Researcher: What surface does this nanobody cover on its target, a Streptomycetaceae acyl carrier protein?

Target: MADLRADVVAFLRSRRPDLADIPPDLDLIEAEILDSLGFMVLLTLLEERTGHEFDLDTVTREDYRTLARMEERLLARLPDPGPGSGARLPAAGPGGREGRA

Starting nanobody: QVQLVESGGGLVQAGGSLRLSCAASGFTGKPLIVWWYRQAPGKEREWVAAINLIGSRTWYADSVKGRFTISRDNAKNTVYLQMNSLKPEDTAVYYCNVLELIRPFEVEQYWGQGTQVTVSA

This is the structural model for those sequences.
Amino acid sequence: MADLRADVVAFLRSRRPDLADIPPDLDLIEAEILDSLGFMVLLTLLEERTGHEFDLDTVTREDYRTLARMEERLLARLPDPGPGSGARLPAAGPGGREGRA
Amino acid sequence: QVQLVESGGGLVQAGGSLRLSCAASGFTGKPLIVWWYRQAPGKEREWVAAINLIGSRTWYADSVKGRFTISRDNAKNTVYLQMNSLKPEDTAVYYCNVLELIRPFEVEQYWGQGTQVTVSA
Repeated sequence: MADLRADVVAFLRSRRPDLADIPPDLDLIEAEILDSLGFMVLLTLLEERTGHEFDLDTVTREDYRTLARMEERLLARLPDPGPGSGARLPAAGPGGREGRA
Repeated sequence: QVQLVESGGGLVQAGGSLRLSCAASGFTGKPLIVWWYRQAPGKEREWVAAINLIGSRTWYADSVKGRFTISRDNAKNTVYLQMNSLKPEDTAVYYCNVLELIRPFEVEQYWGQGTQVTVSA
């Protein structure tokens, strides 16, 4: 459990490196930190990390609206992946805002 | 080394169809997600469709839902974009992009060179 939350936070920060912190109740959709494409990437990474397959028919926008929601609705039900590393991801899609050309 | 080669672009009249292909090779990790993106002259590149490794999940931008279909043939390491009911607004260079998982929660992205799609009125 512990490494999955850190992995999710690292993923979100890689999309918005200007943020110092992501509060648990921050609306990630309204803040434009996470959209359906970004959530697809995150979900795929969680599945690869844990071996769990989410049922997309039961996953909604409300499940990823905040970190607290993700922890409650998605992460809490996943197998423990053991010790992980902090995730660092390039920006999703061509509109990334890292300091590359 | 990873190589992505797009093909199937061309000139088509509005209302017509094209099928794009993205042939991929050279991965050392898992090619978790393949996207199609497009870029029209003077515009930012935008995503169009995506498919996961096993093909069980697909995603579409609202502008193409119901008209475009993404699929993959893992035996050929090729992803397809079937584009129907094409509009002049679909005119763009279309690129495939692969998200490769190289370590747990660590990914790399690779781009193809693109294929031109031109839809005449």

Modeller: A mostly helical face, where target Leu37, Met40, Val41 and Leu45 form a hydrophobic patch bordered by acidic Glu47 and Glu48. All structures and binding outcomes here are computed, not measured. Numbering is sequential along each chain, not by an antibody scheme.

Researcher: Take glutamate in place of Ile33 in CDR1, arginine in place of Gly55 in CDR2, and, in CDR3, tryptophan in place of Leu99 and valine in place of Glu106. Is the target held more firmly?

Modeller: Far more firmly, by prediction, so this becomes the incumbent, the design that further mutations build on. Glycine makes no steady contact, whereas Arg55 forms salt bridges with target Glu47, Glu48 and Glu53. Trp99 reaches beyond target Val41 to Phe11, Arg15 and Gly38, and Val106 meets target Ser14. Glu33 keeps target Val41 but loses Met40 and Thr44. Matching charges and broader packing probably help, but the pose shifts and no mutation is isolated.

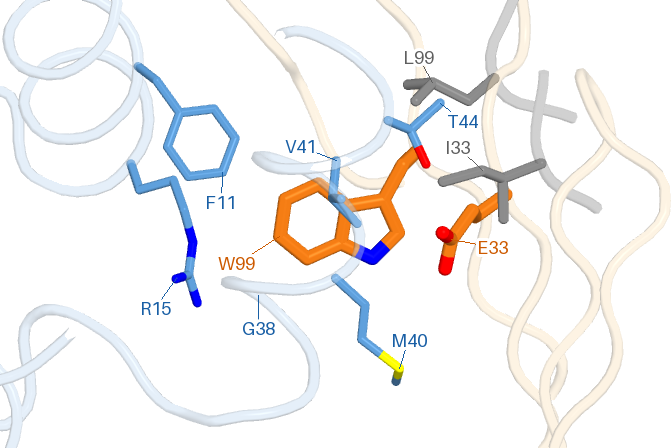
Glutamate in place of Ile33 and tryptophan in place of Leu99, old side chains gray and new orange, with target Phe11, Arg15 and Val41 in blue. Each close-up shows one of several predicted models, with close polar atoms joined by dashes; the description keeps to bonds found in a majority of the models.

Researcher: Would I miss a better binder by skipping glutamate in place of Leu32, lysine in place of Arg55, alanine in place of Leu101 and glycine in place of Val106?

Modeller: No, predicted binding falls steeply, with no reliable pose. In the incumbent, Leu32 in CDR1 and Leu101 in CDR3 both rest against target Leu45, so losing hydrophobic cover may contribute.

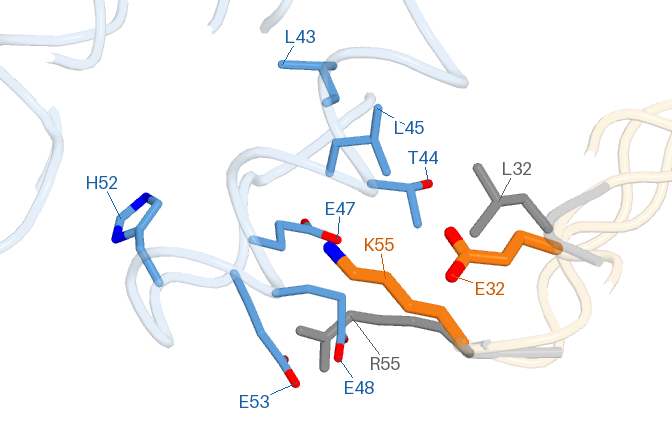
Lysine in place of Arg55 and glutamate in place of Leu32, overlaid on the incumbent's pose near target Leu45 and Glu47.

Researcher: Does leucine in place of Glu33, alone, improve affinity?

Modeller: No, predicted affinity drops. Leucine keeps target Val41 and adds Thr44, but binder Asn52 loses its hydrogen bond to that threonine, and binder Ile54 its packing there. Disturbing these neighbours may outweigh the gain.

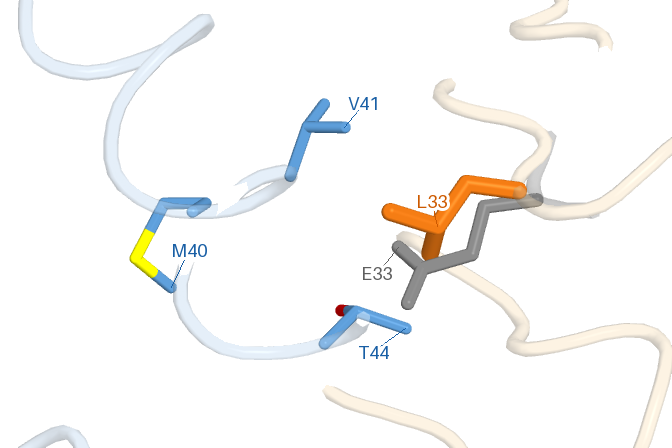
Leucine in place of Glu33, with target Val41 and Thr44.

Researcher: What's the likely effect of aspartate in place of Asn52, glutamate in place of Arg55, serine in place of Arg57 and proline in place of Phe105?

Modeller: A large predicted loss, without a trustworthy pose. Both CDR2 arginines normally pair with target Glu47, so an acidic loop may be repelled. In CDR3, Phe105 nestles among target Phe11, Leu42, Leu45 and Leu46 and hydrogen-bonds to Phe11, backbone to backbone. Proline has neither its aromatic ring nor its amide hydrogen.

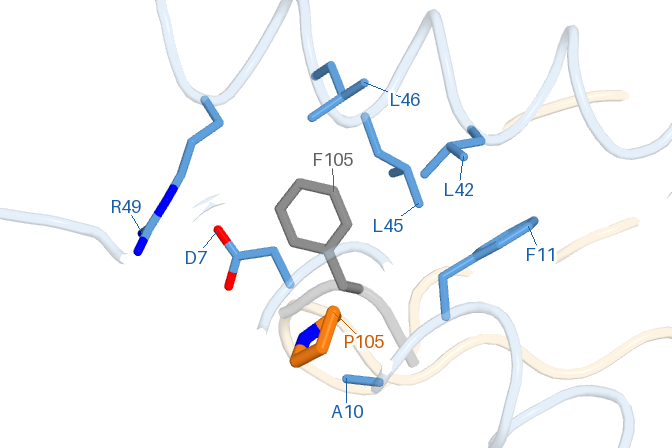
Proline in place of Phe105, overlaid on the incumbent's pose near target Phe11 and Leu42.

Researcher: With alanine in place of Leu32, leucine in place of Phe105 and isoleucine in place of Val106, is binding tighter?

Modeller: No, it is predicted to be far weaker, and the pose is uncertain. The side chains stay hydrophobic, but smaller ones at 32 and 105 may underfill the surface around target Leu45.

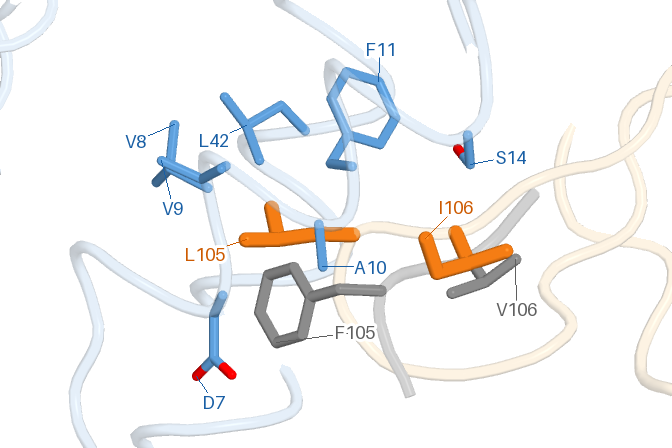
Leucine in place of Phe105 and isoleucine in place of Val106, overlaid on the incumbent's pose near target Phe11 and Ser14.

Researcher: Is a CDR3 with glutamate in place of Leu101, arginine in place of Pro104 and aspartate in place of Gln109 a downgrade?

Modeller: No, a predicted upgrade, and the new incumbent. Arg104 forms a salt bridge with target Asp7, and Asp109 with target Arg15, where their predecessors hardly engage. Glu101 still lies against target Leu45. As the pose shifts, binder Lys30 pairs with target Glu48 and binder Glu33 hydrogen-bonds to target Thr44. Together these gains seem to outweigh placing Glu101 near target Glu48 and Arg104 near target Arg49.

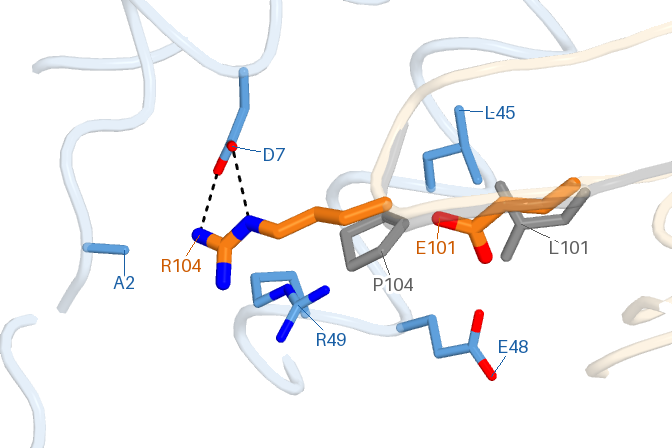
Arginine in place of Pro104 and glutamate in place of Leu101, with target Asp7, Leu45, Glu48 and Arg49.

Researcher: Do valine in place of Glu33, methionine in place of Arg55, asparagine in place of Arg104 and leucine in place of Asp109 give a firmer hold?

Modeller: No, the modelled hold is weaker. The salt bridges from binder positions 55, 104 and 109 disappear, as does Glu33's hydrogen bond. Asn104 hydrogen-bonds to target Asp7 and Arg49, apparently too little compensation.

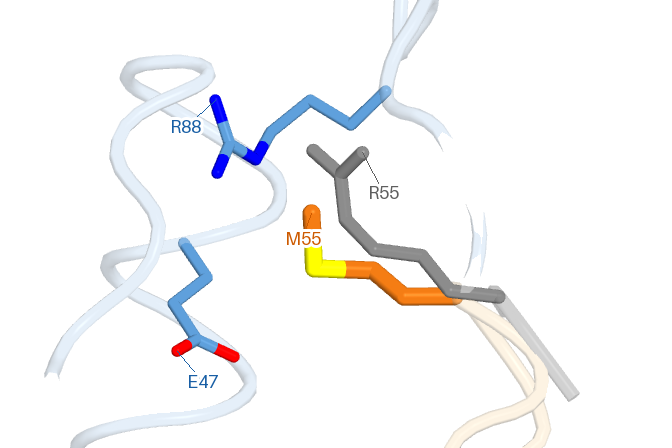
Methionine in place of Arg55, with target Glu47 and Arg88.

Researcher: Would leaving out arginine in place of Lys30, in CDR1, mean missing a better binder?

Modeller: No, predicted binding is about the same, so lysine stays. The pose shifts, but either positive side chain pairs with target Glu48.

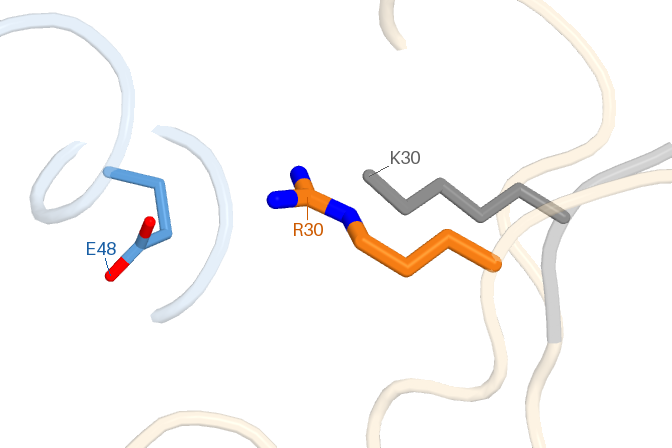
Arginine in place of Lys30, with target Glu48.

Researcher: Does valine in place of Leu32 improve affinity?

Modeller: No, computed affinity is steady, and leucine remains. Valine still reaches target Leu45, which may suffice. Binder Arg55 loses its bridge to target Glu47 at no evident cost.

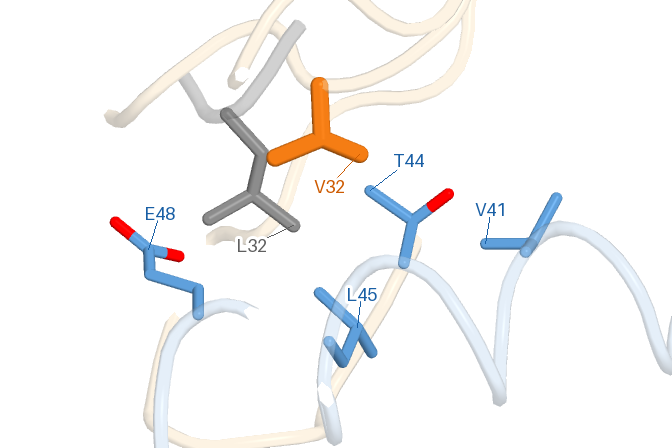
Valine in place of Leu32, with target Thr44 and Leu45.

Researcher: What should I expect from leucine in place of Lys30, valine in place of Ile54, aspartate in place of Arg57 and isoleucine in place of Glu101?

Modeller: A large loss in predicted binding, with no dependable pose. The incumbent's Lys30 and Arg57 pair with target Glu48 and Glu47. Removing one positive charge and reversing the other plausibly spoils that match.

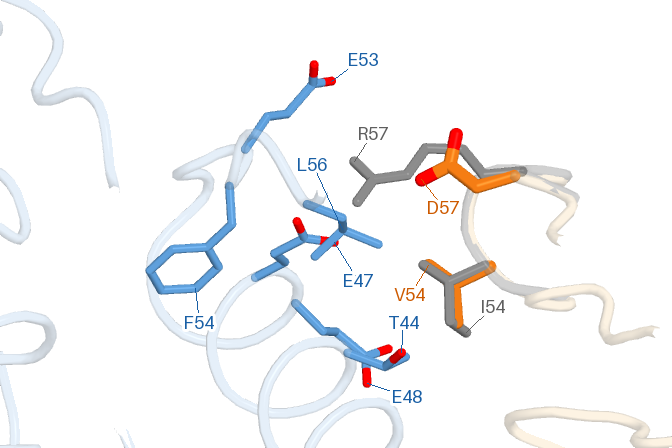
Aspartate in place of Arg57 and valine in place of Ile54, overlaid on the incumbent's pose near target Thr44 and Glu47.

Researcher: Is the round with methionine in place of Trp59, tyrosine in place of Phe105 and glutamine in place of Asp109 a downgrade?

Modeller: Yes, a large predicted one. Met59 in CDR2 retains target Met40 and Leu56, and Tyr105 keeps phenylalanine's contacts while adding a hydrogen bond to target Leu45's backbone. Gln109 loses the bridge to target Arg15 and the pose shifts, but the contacts don't fully explain so steep a fall.

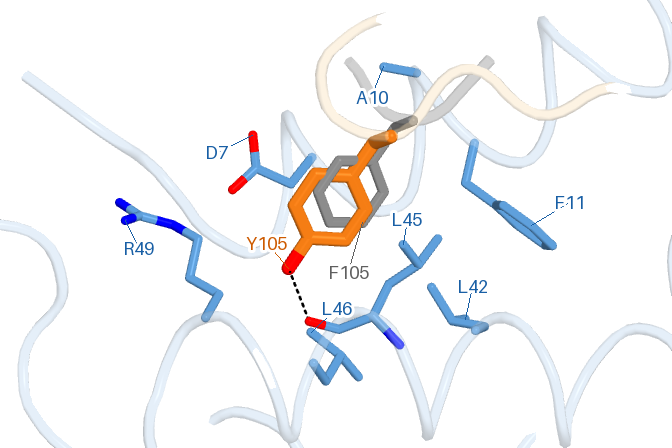
Tyrosine in place of Phe105, with target Phe11, Leu45 and Leu46.

Researcher: Do serine in place of Asn52, histidine in place of Arg55, lysine in place of Arg57 and arginine in place of Phe105 tighten binding?

Modeller: No, modelled binding is much looser. Arg105 leaves the hydrophobic pocket and pairs with target Asp7. Ser52 loses the hydrogen bond to target Thr44 and His55 lacks arginine's salt bridges, though Lys57 keeps target Glu47. Any of those losses could matter.

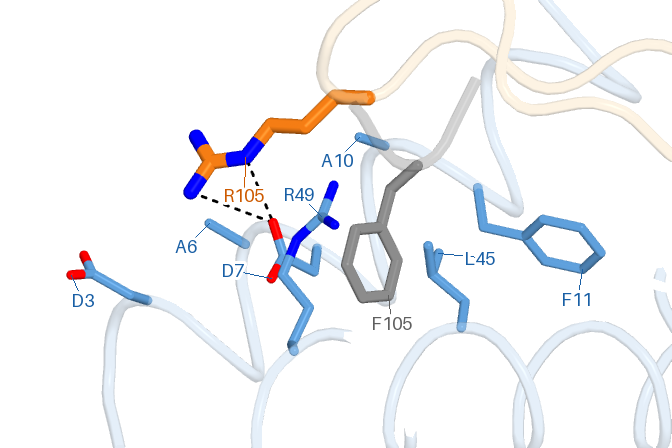
Arginine in place of Phe105, with target Ala6, Asp7 and Ala10.

Researcher: Does leucine in place of Trp35, in CDR1, hold the target more firmly?

Modeller: Yes, more firmly by prediction, making this the incumbent. Leucine keeps target Leu37 and gives up Val41, while binder Trp99 regains target Phe11. The smaller side chain may let its neighbours settle better.

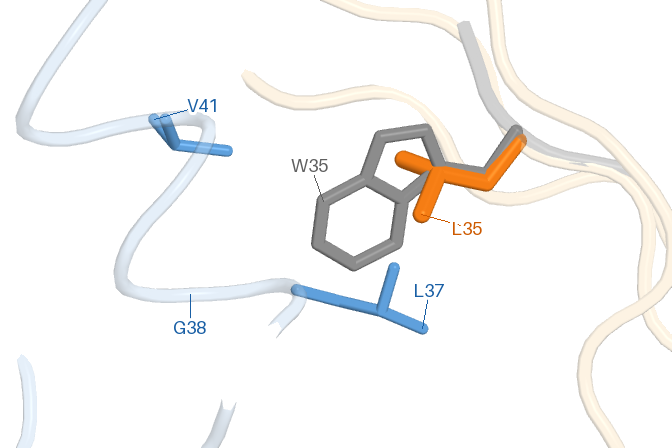
Leucine in place of Trp35, with target Leu37 and Val41.

Researcher: Would I miss a better binder by passing over asparagine in place of Ile54, histidine in place of Arg104 and lysine in place of Val107?

Modeller: No, predicted binding declines sharply, and no convincing pose emerges. Val107 in CDR3 lies against target Phe11 and Arg15, where lysine could be repelled. Mostly neutral histidine probably also forfeits the bridge to target Asp7.

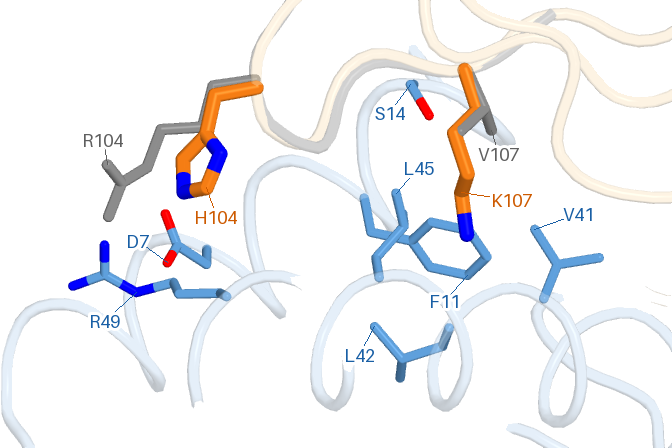
Histidine in place of Arg104 and lysine in place of Val107, overlaid on the incumbent's pose near target Asp7 and Phe11.

Researcher: Does affinity improve with valine in place of Ile54, asparagine in place of Glu101 and aspartate in place of Val107?

Modeller: No, computed affinity drops greatly, again with an unreliable pose. Either charge at 107 may suit target Phe11 poorly, although both rounds also change binder Ile54 and another residue.

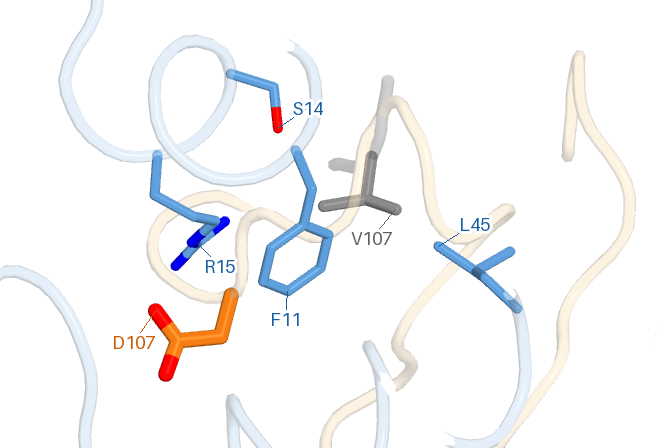
Aspartate in place of Val107, overlaid on the incumbent's pose near target Phe11 and Arg15.

Researcher: What's the likely effect of isoleucine in place of Leu32?

Modeller: No real change is predicted, so the incumbent stands. Both isomers touch target Leu45, suggesting some freedom of shape here.

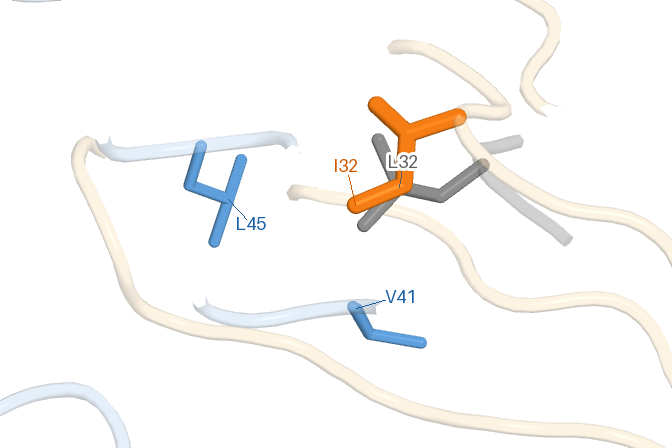
Isoleucine in place of Leu32, with target Val41 and Leu45.

Researcher: Does arginine in place of Ile54, in CDR2, bind more tightly?

Modeller: No, about as tightly in the prediction, and isoleucine stays. Arginine trades packing against target Thr44 for Glu48 without forming a salt bridge, apparently an even exchange.

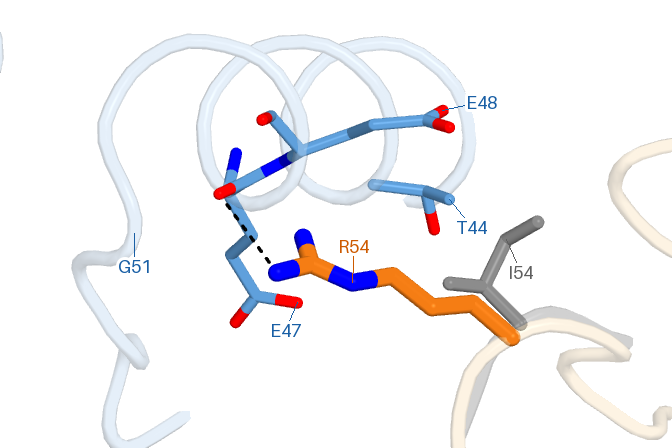
Arginine in place of Ile54, with target Thr44 and Glu48.

Researcher: Which design is best overall?

Modeller: The one combining the first and sixth rounds' mutations with leucine in place of Trp35. It has a confidently modelled interface and is predicted to bind far better than the start.

Its sequence: QVQLVESGGGLVQAGGSLRLSCAASGFTGKPLEVLWYRQAPGKEREWVAAINLIRSRTWYADSVKGRFTISRDNAKNTVYLQMNSLKPEDTAVYYCNVWEEIRRFVVEDYWGQGTQVTVSA

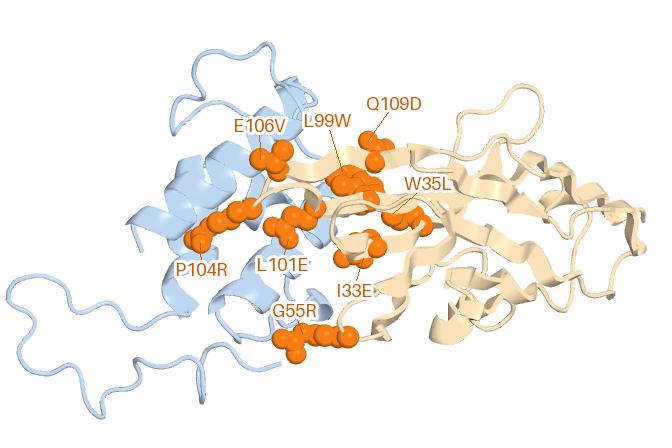
The whole final complex, target pale blue and binder pale orange, with side chains that differ from the start as orange spheres.

Researcher: What does this target want from a binder?

Modeller: The predictions favor a hydrophobic centre edged with matched charges, though much of the evidence comes from grouped mutations. The centre has binder Phe105 among target Phe11, Leu42, Leu45 and Leu46, binder Trp99 and Val107 against target Phe11 and Arg15, and an aliphatic residue at 32. Single mutations favor leucine over tryptophan at 35 and glutamate over leucine at 33.

Around it, they favor positive binder residues at 30, 55 and 57 facing target Glu48, Glu47 and Glu53, with Arg104 facing target Asp7 and Asp109 facing target Arg15. They disfavor removing or reversing those charges, replacing binder Phe105, or putting a charge at binder position 107.